# Nanobody variants against a bacterial HTH domain

A tryptophan in a loop of the target, a bacterial helix-turn-helix (HTH) domain, was the landmark of this site, with tyrosines and a leucine from the nanobody gathered around it. All structures and binding outcomes described here were computed, and none was measured.

Target sequence: MSANERRAEIMRIMVARRQENMQVLASELGVSDRTIRNDIVALTAEYPLETYRGNGGGVRIAEWYHPHKNIMSQEQISVLEQLMEKADDAQKKVLDQMLREYGSNKYRPAV

Starting nanobody (VHH): QLQLVESGGGLVQPGGSLRLSCEASGFIKEILPSGWYRQAPGKQRELVAYILRTGRTYYADSVKGRFTISRDNAKNTVYLQMNSLRPEDTAIYYCATVGLDDETDLTAEFYWGKGTPVTVSS

Modelled complex:
């Protein structure tokens, strides 16, 4: 995976999760913590990311940044909501992330 | 440590203009993404405008077409040109900047100024 491909994947994760631990990103992408930190610094040039201190450190995306707002129709939202009722816990987590980021305003994060 | 100082706020009539400045001082390795936020009494702090290191800008819908964010990299200063001001623009305006520490820390931490009040009133 090239650095550009890895950084694009980091952004997909950050838009969906809004906040993540750098060690988790490093583990999921199969790279070092330092590689993730370099990637985050590079991404701040193009995206409103910030880091924060603490156990293992973290990264968050600005709460106002929602690049995919309102791209799903009401029909699409209804189908995902119906699927969520029969989904297992792991599937529910992913479906909820999709509804929050791509769906109507009722699923946008409060902060 | 990075410090941000806002200036240019004040009292202005509706339809008037103000230019806010935010000068960054302290240890800065490079020009950084910056933003203007505001907080009116009884409301949560909200984005007004944001400018990335690449120069890409974002605006709140309520100020689009009236406000312009810009940056002078040589002076480490971010500006907010506010035109066609309205009473609902009355707030304390805060500058915020992502600060990059020295090469050993590789942190992109968010820093806030103390704010500059803007009042739009007859």
């Amino acid at each position: 995976m090239s650095a550009n491909e890895r950084r694009a994947e980091i952004m997909r994760i950050m838009v969906a999760r809004r906040q993540e631990n750098m060690q988790v990103l490093a583990s999921e992408l199969g790279v070092s913590d330092r590689t993730i930190r370099n990637d985050i610094v590079a991404l701040t040039a193009e995206y409103p990311l910030e880091t924060y201190r603490g156990n293992g450190g973290g990264v968050r995306i600005a709460e106002w940044y929602h690049p995919h707002k309102n791209i799903m129709s009401q029909e699409q939202i209804s189908v995902l909501e119906q699927l969520m009722e029969k989904a297992d816990d792991a599937q529910k987590k992913v479906l909820d992330q999709m509804l929050r980021e791509y769906g109507s305003n009722k699923y946008r994060p409060a902060v | 440590q990075l410090q941000l100082v806002e200036s240019g706020g004040g009292l202005v009539q509706p339809g008037g203009s103000l230019r806010l400045s935010c000068e960054a001082s302290g240890f800065i390795k490079e020009i950084l993404p910056s933003g203007w936020y505001r907080q009116a009494p009884g409301k949560q702090r909200e984005l007004v405008a944001y400018i990335l290191r690449t120069g890409r800008t974002y605006y709140a819908d309520s100020v689009k077409g009236r406000f312009t964010i810009s940056r002078d990299n040589a002076k480490n200063t971010v500006y907010l040109q506010m035109n066609s001001l309205r009473p609902e623009d009355t707030a304390i305006y805060y500058c915020a900047t992502v600060g990059l520490d020295d090469e050993t820390d590789l942190t992109a931490e968010f820093y806030w100024g103390k704010g500059t009040p803007v009042t739009v009133s007859s």

Numbering runs sequentially along each chain, without an antibody scheme. At the start, target W64 was surrounded by the binder's framework residues Y37 and L47 and its CDR2 residues Y50 and Y58. Binder L52, R53 and T54, also in CDR2, met the end of a target helix around A45 and E46. In CDR3, L100 and L106 lay along that helix, A108 made backbone hydrogen bonds with the target strand at T51, and D101 and E109 formed salt bridges with target R53.

Each step was built on the current lead, the best design so far, and compared with it.

## Step 1: L52W

L52W ranked lower than the starting design. The CDR2 leucine had rested against target E46 and Y47, where the helix turns into a loop. With tryptophan, the binder could not be placed confidently, perhaps because the large indole ring crowded that turn. Leucine stayed.

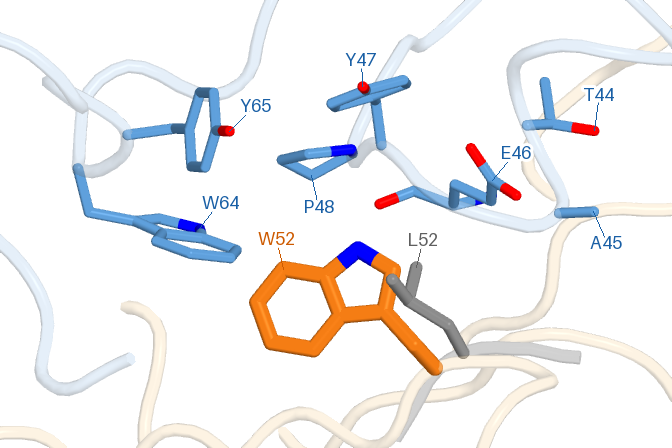
L52W, with the old side chain in gray, the new one in orange and target residues, including E46, Y47 and W64, in blue. Here and below, any dashes link polar atoms that lie close in one sampled model; the text follows the consensus of the predictions, so the two can differ.

## Step 2: Y50L

Y50L made the binder less likely to bind, by the model, and was dropped. The CDR2 tyrosine had lain against target P48 and W64, whereas the leucine variant had no reliable pose. Flat aromatic rings pair well with proline and tryptophan, and a branched aliphatic chain was probably a poor substitute.

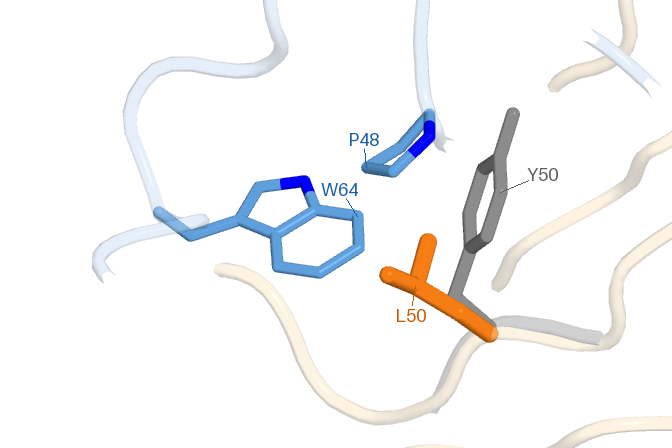
Y50L, laid onto the earlier design's pose, beside target P48 and W64.

## Step 3: L52P and E109K

Together, L52P and E109K ranked far higher, and this variant became the current lead. In CDR2, proline kept the contact with target E46 but gave up Y47. Binder R53 gained a backbone hydrogen bond to target A45, while binder T54 lost some contact with that alanine and binder Y37 lost its packing against target W64. In CDR3, the salt bridge from position 109 to target R53 disappeared, and the lysine only grazed target E50 and T51.

Proline restricts the backbone and may have held CDR2 in a shape suited to the helix end. Neither mutation was made alone, however, so the credit could not be divided.

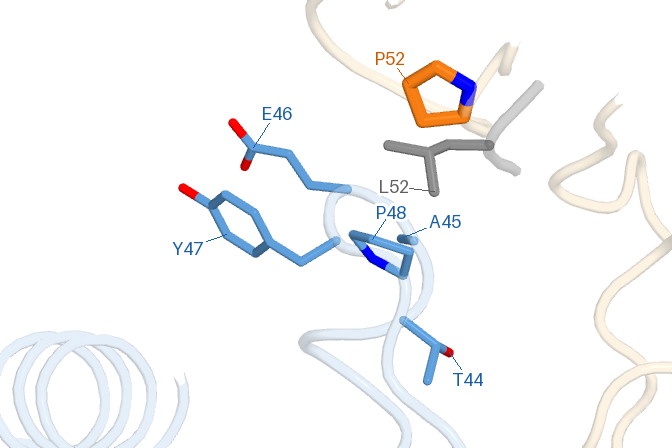
L52P beside the target stretch from T44 to P48.

## Step 4: P52R

With P52R, the design fell far below the current lead. Proline's contact with target E46 gave way to a complex too uncertain to interpret. Arginine could in principle pair with that glutamate, but a long, flexible chain apparently could not replace the compact ring. Proline was retained.

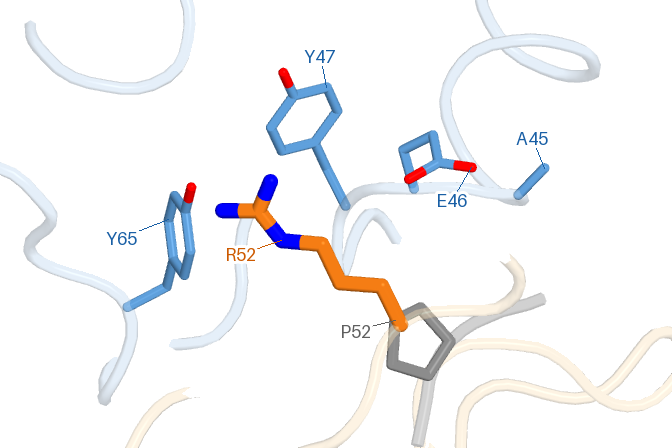
P52R with target A45, E46, Y47 and Y65.

## Step 5: L106S

L106S left the ranking about the same. The CDR3 leucine had leaned on target R37 and V41 along the helix, and serine instead formed a hydrogen bond with target N38. The polar contact may have made up for the lost nonpolar one. The current lead kept leucine.

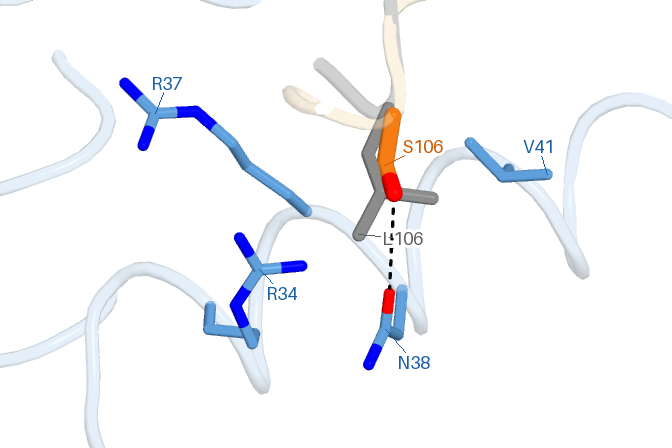
L106S near target R34, R37, N38 and V41.

## Step 6: Y58W

The model rated Y58W less likely to bind, and it was not kept. Like the CDR2 tyrosine, tryptophan touched target W64 and Y65, but it also reached target P67, Y107, R108 and P109. The binder shifted, bringing its CDR1 residue P33 against target A45. Accommodating the larger ring may have disturbed the overall fit, despite the wider contact.

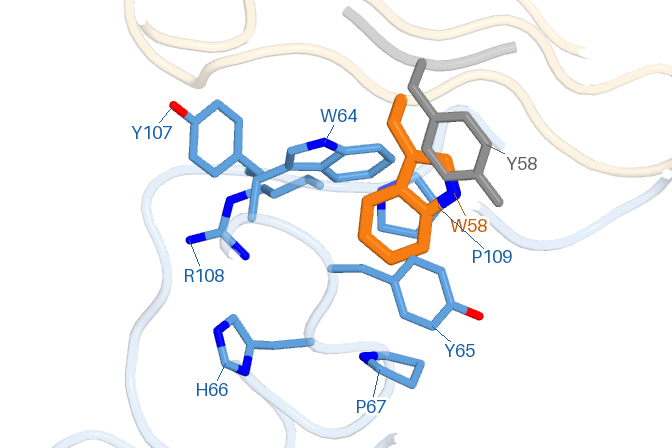
Y58W among target W64, Y65, P67, Y107, R108 and P109.

## Step 7: P52V and F110W

The combination of P52V and F110W ranked lower, leaving the current lead in place. Valine touched target A45 as well as E46, and the CDR3 tryptophan kept phenylalanine's contact with target E50 while adding a hydrogen bond to it. Binder T54 recovered its fuller contact with target A45, and binder Y58 hydrogen-bonded to the backbone of target E46. These added contacts did not explain the decline.

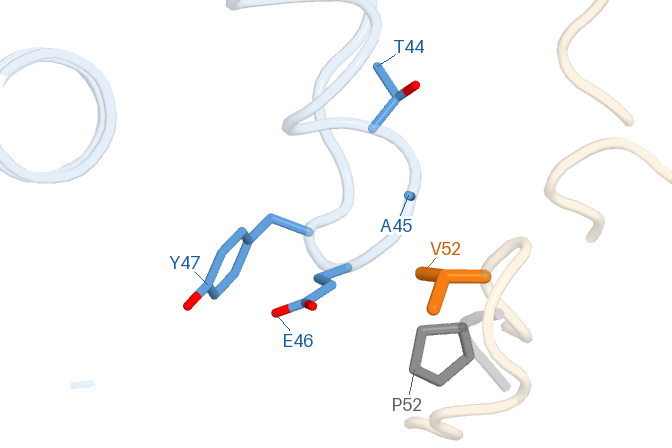
P52V, from the double mutant, with target T44, A45, E46 and Y47.

## Step 8: P52V

P52V alone ranked far lower and was discarded. Where proline had met target E46, valine left no dependable binding arrangement. Since valine is also small and nonpolar, proline's backbone constraint probably mattered beyond its size. Comparison with step 7 suggested that F110W had softened the cost of valine, although F110W was never tested alongside proline.

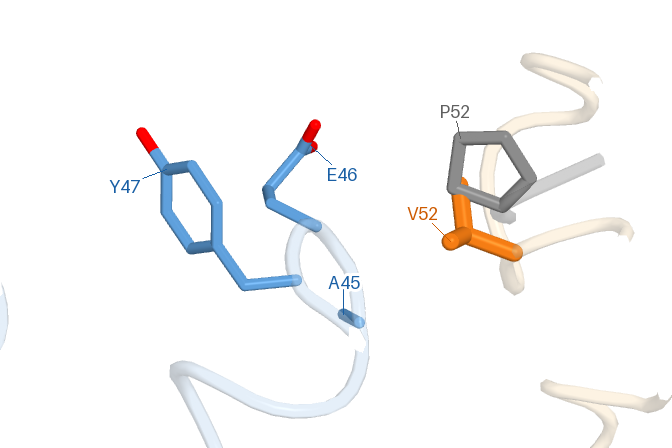
P52V as a single mutation, near target A45, E46 and Y47.

## Step 9: Y50F and Y58F

Y50F with Y58F was far less likely to bind, by the model, so both tyrosines stayed. They had flanked target W64, with binder Y50 also meeting target P48 and binder Y58 meeting target Y65. Removing only their hydroxyls left the pose uncertain. At least one hydroxyl seemed to matter, though the current lead's contacts did not show which or why.

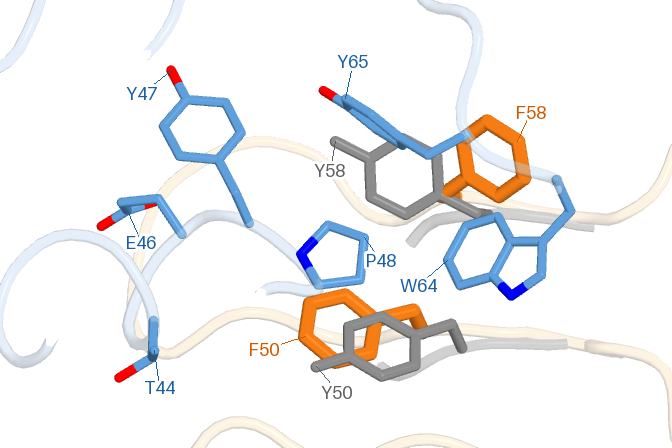
Y50F and Y58F with target residues including E46, P48, W64 and Y65.

## Step 10: A108R

A108R lowered the ranking and was set aside. The backbone hydrogen bonds from this CDR3 position to target T51 survived, and arginine added contact with target T44. However, the binder moved: its L100 left target V41, its L106 left target R37, and its D105 lost a salt bridge to target R53. The long, charged side chain may have displaced the neighboring stretch of CDR3.

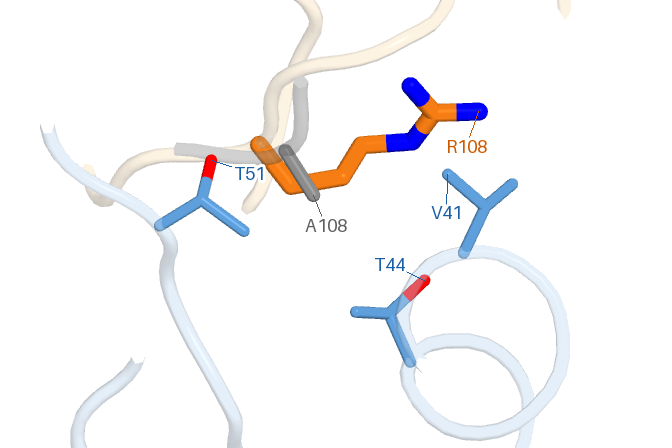
A108R beside target V41, T44 and T51.

## Step 11: D105F

D105F ranked higher and was carried into the current lead. The CDR3 aspartate's salt bridge to target R53 was lost, and phenylalanine only brushed target R37 and R53. Elsewhere, binder D61 gained a salt bridge with target K69, and binder F110 reached target P48. With so little direct contact from the new ring, the benefit may have come from how the rest of the binder settled.

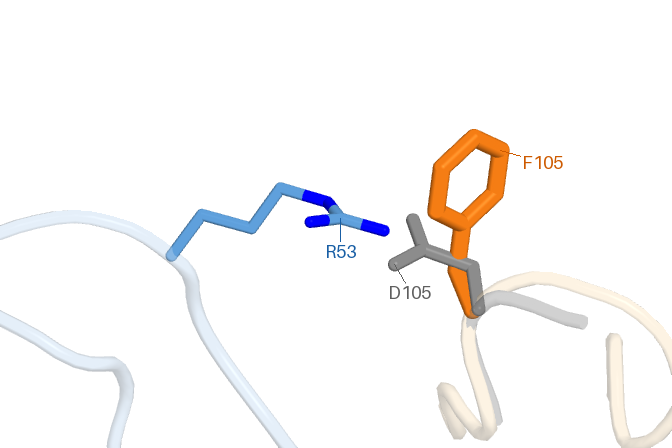
D105F next to target R53.

## Step 12: V98L

By the model, V98L made binding more likely, and the variant took over as the current lead. Valine at this CDR3 position had made no consistent contact, whereas leucine, longer by a carbon, reached target T44. It plausibly filled a small gap beside the helix. The salt bridge between binder D61 and target K69 vanished, suggesting that it was dispensable.

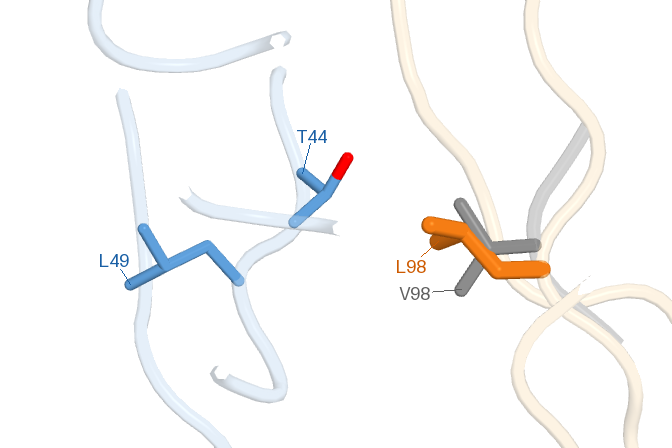
V98L with target T44 and L49.

## Step 13: P52Y and L98I

Pairing P52Y with L98I sent the design far lower, and neither was kept. Proline had contacted target E46 and leucine target T44, but the variant gave no trustworthy pose. Earlier replacements of proline made P52Y a likely contributor. Isoleucine, which branches closer to the backbone than leucine, could not be judged separately.

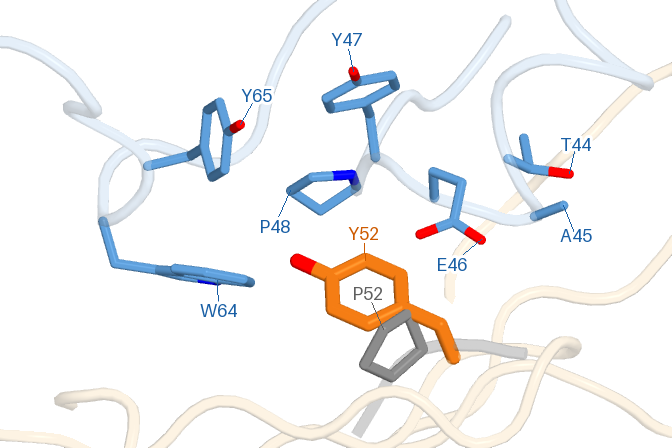
P52Y near target residues including E46, Y47, W64 and Y65.

## Step 14: L106I

The L106I variant was about as likely to bind as the current lead, by the model, and did not replace it. Leucine had spanned target R37 and V41, while isoleucine touched only R37. As with serine, losing the target V41 contact appeared to cost little.

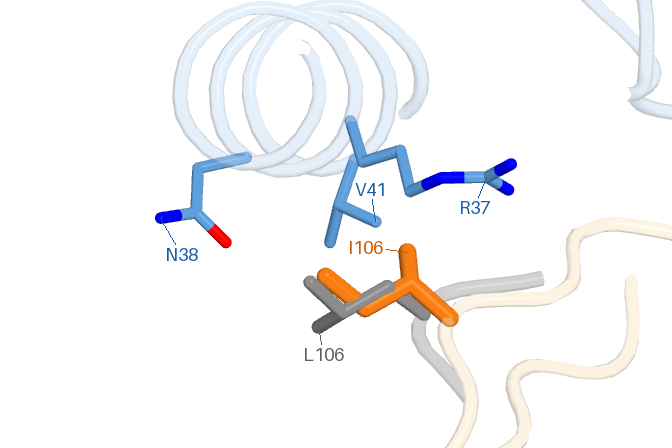
L106I alongside target R37, N38 and V41.

## Step 15: A108L

A108L ranked roughly level with the current lead, which kept alanine. Leucine preserved the backbone hydrogen bonds to target T51 and added contact with target V41, to no evident advantage. The position seemed to work mainly through its backbone, with room for a moderate nonpolar side chain, though arginine had fared worse in an earlier lead.

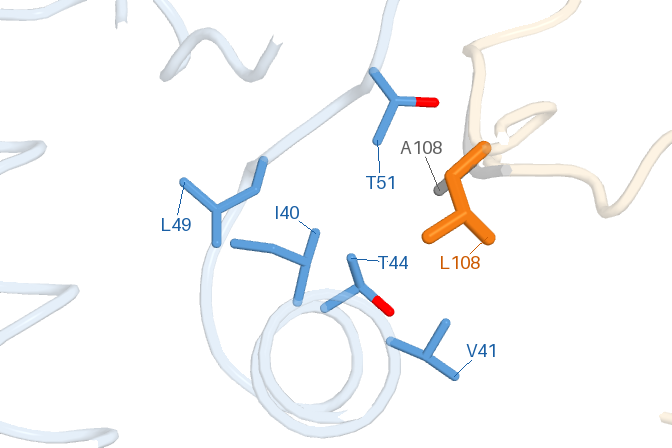
A108L among target I40, V41, T44, L49 and T51.

## Step 16: Y50N and L98M

With Y50N and L98M, the model found binding far less likely, and both were dropped. No credible pose remained in place of tyrosine's contacts with target P48 and W64 and leucine's with target T44. Losing the aromatic ring was a plausible cause, given step 2, but the more flexible methionine may also have contributed.

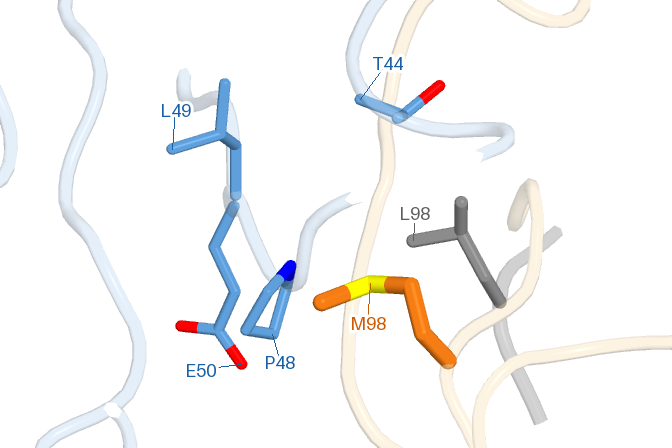
L98M with target T44, P48, L49 and E50.

## Step 17: L100S

L100S made little difference to the ranking, and leucine stayed. In the current lead, this CDR3 residue only skimmed target V41 and T44. Serine made no lasting contact, while binder D102 gained a salt bridge with target R53. There was probably little packing to lose here.

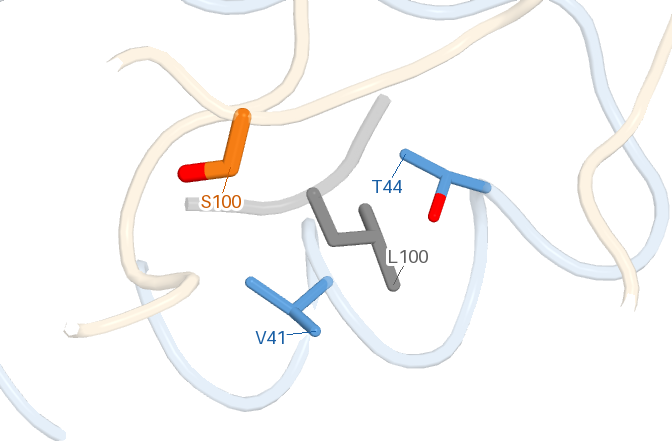
L100S near target V41 and T44.

## Step 18: P33N and L98T

The variant carrying P33N and L98T ranked far lower and was not adopted. The CDR1 proline had lightly touched target T44 and A45, and leucine had sat against the same threonine. After the mutations, the binder's placement was unresolved. Both put polar groups near this patch, but lost loop rigidity or shorter reach could also have been responsible.

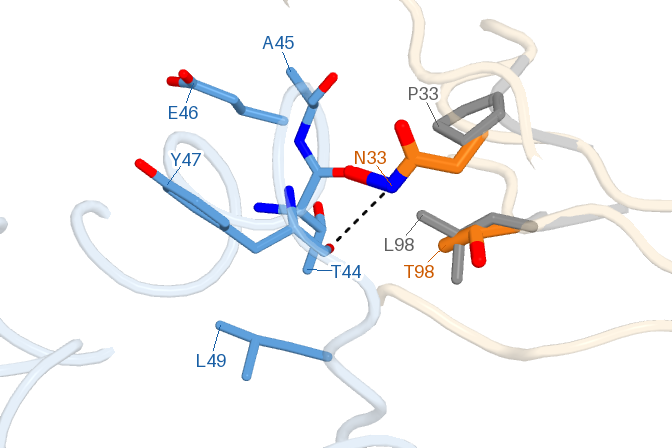
P33N and L98T with target T44, A45, E46, Y47 and L49.

## The best design and what the target favored

The best design came from step 12 and carried L52P, V98L, D105F and E109K. It ranked far higher than the start, and its interface was predicted with moderate confidence.

Final sequence: QLQLVESGGGLVQPGGSLRLSCEASGFIKEILPSGWYRQAPGKQRELVAYIPRTGRTYYADSVKGRFTISRDNAKNTVYLQMNSLRPEDTAIYYCATLGLDDETFLTAKFYWGKGTPVTVSS

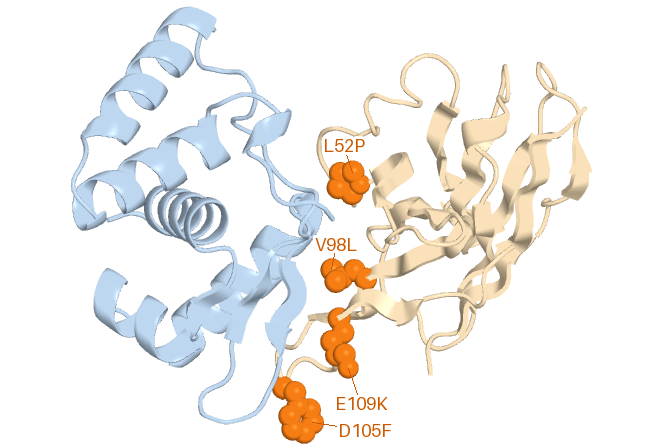
The whole final complex, with the target in pale blue, the binder in pale orange and the side chains that differ from the start as orange spheres.

The predictions favored a binder that enclosed target W64 with Y37, L47, Y50 and Y58, with tyrosine preferred at 50 and 58 over the replacements tried. At the helix end, they favored proline at binder position 52, followed by backbone hydrogen bonds from binder R53 and T54 to target A45. In CDR3, the preferred arrangement had leucine at 98 reaching target T44, alanine or leucine at 108 pairing its backbone with target T51, and an aromatic ring at 110 against target E50.

Binder positions 100 and 106 tolerated serine, and the top design did without acidic residues at 105 and 109. The predictions argued against replacing binder P52, losing the ring at 50, removing both hydroxyls at 50 and 58, enlarging 58 to tryptophan or placing arginine at 108. In those last two cases, new contacts came with a shifted pose and a lower rank.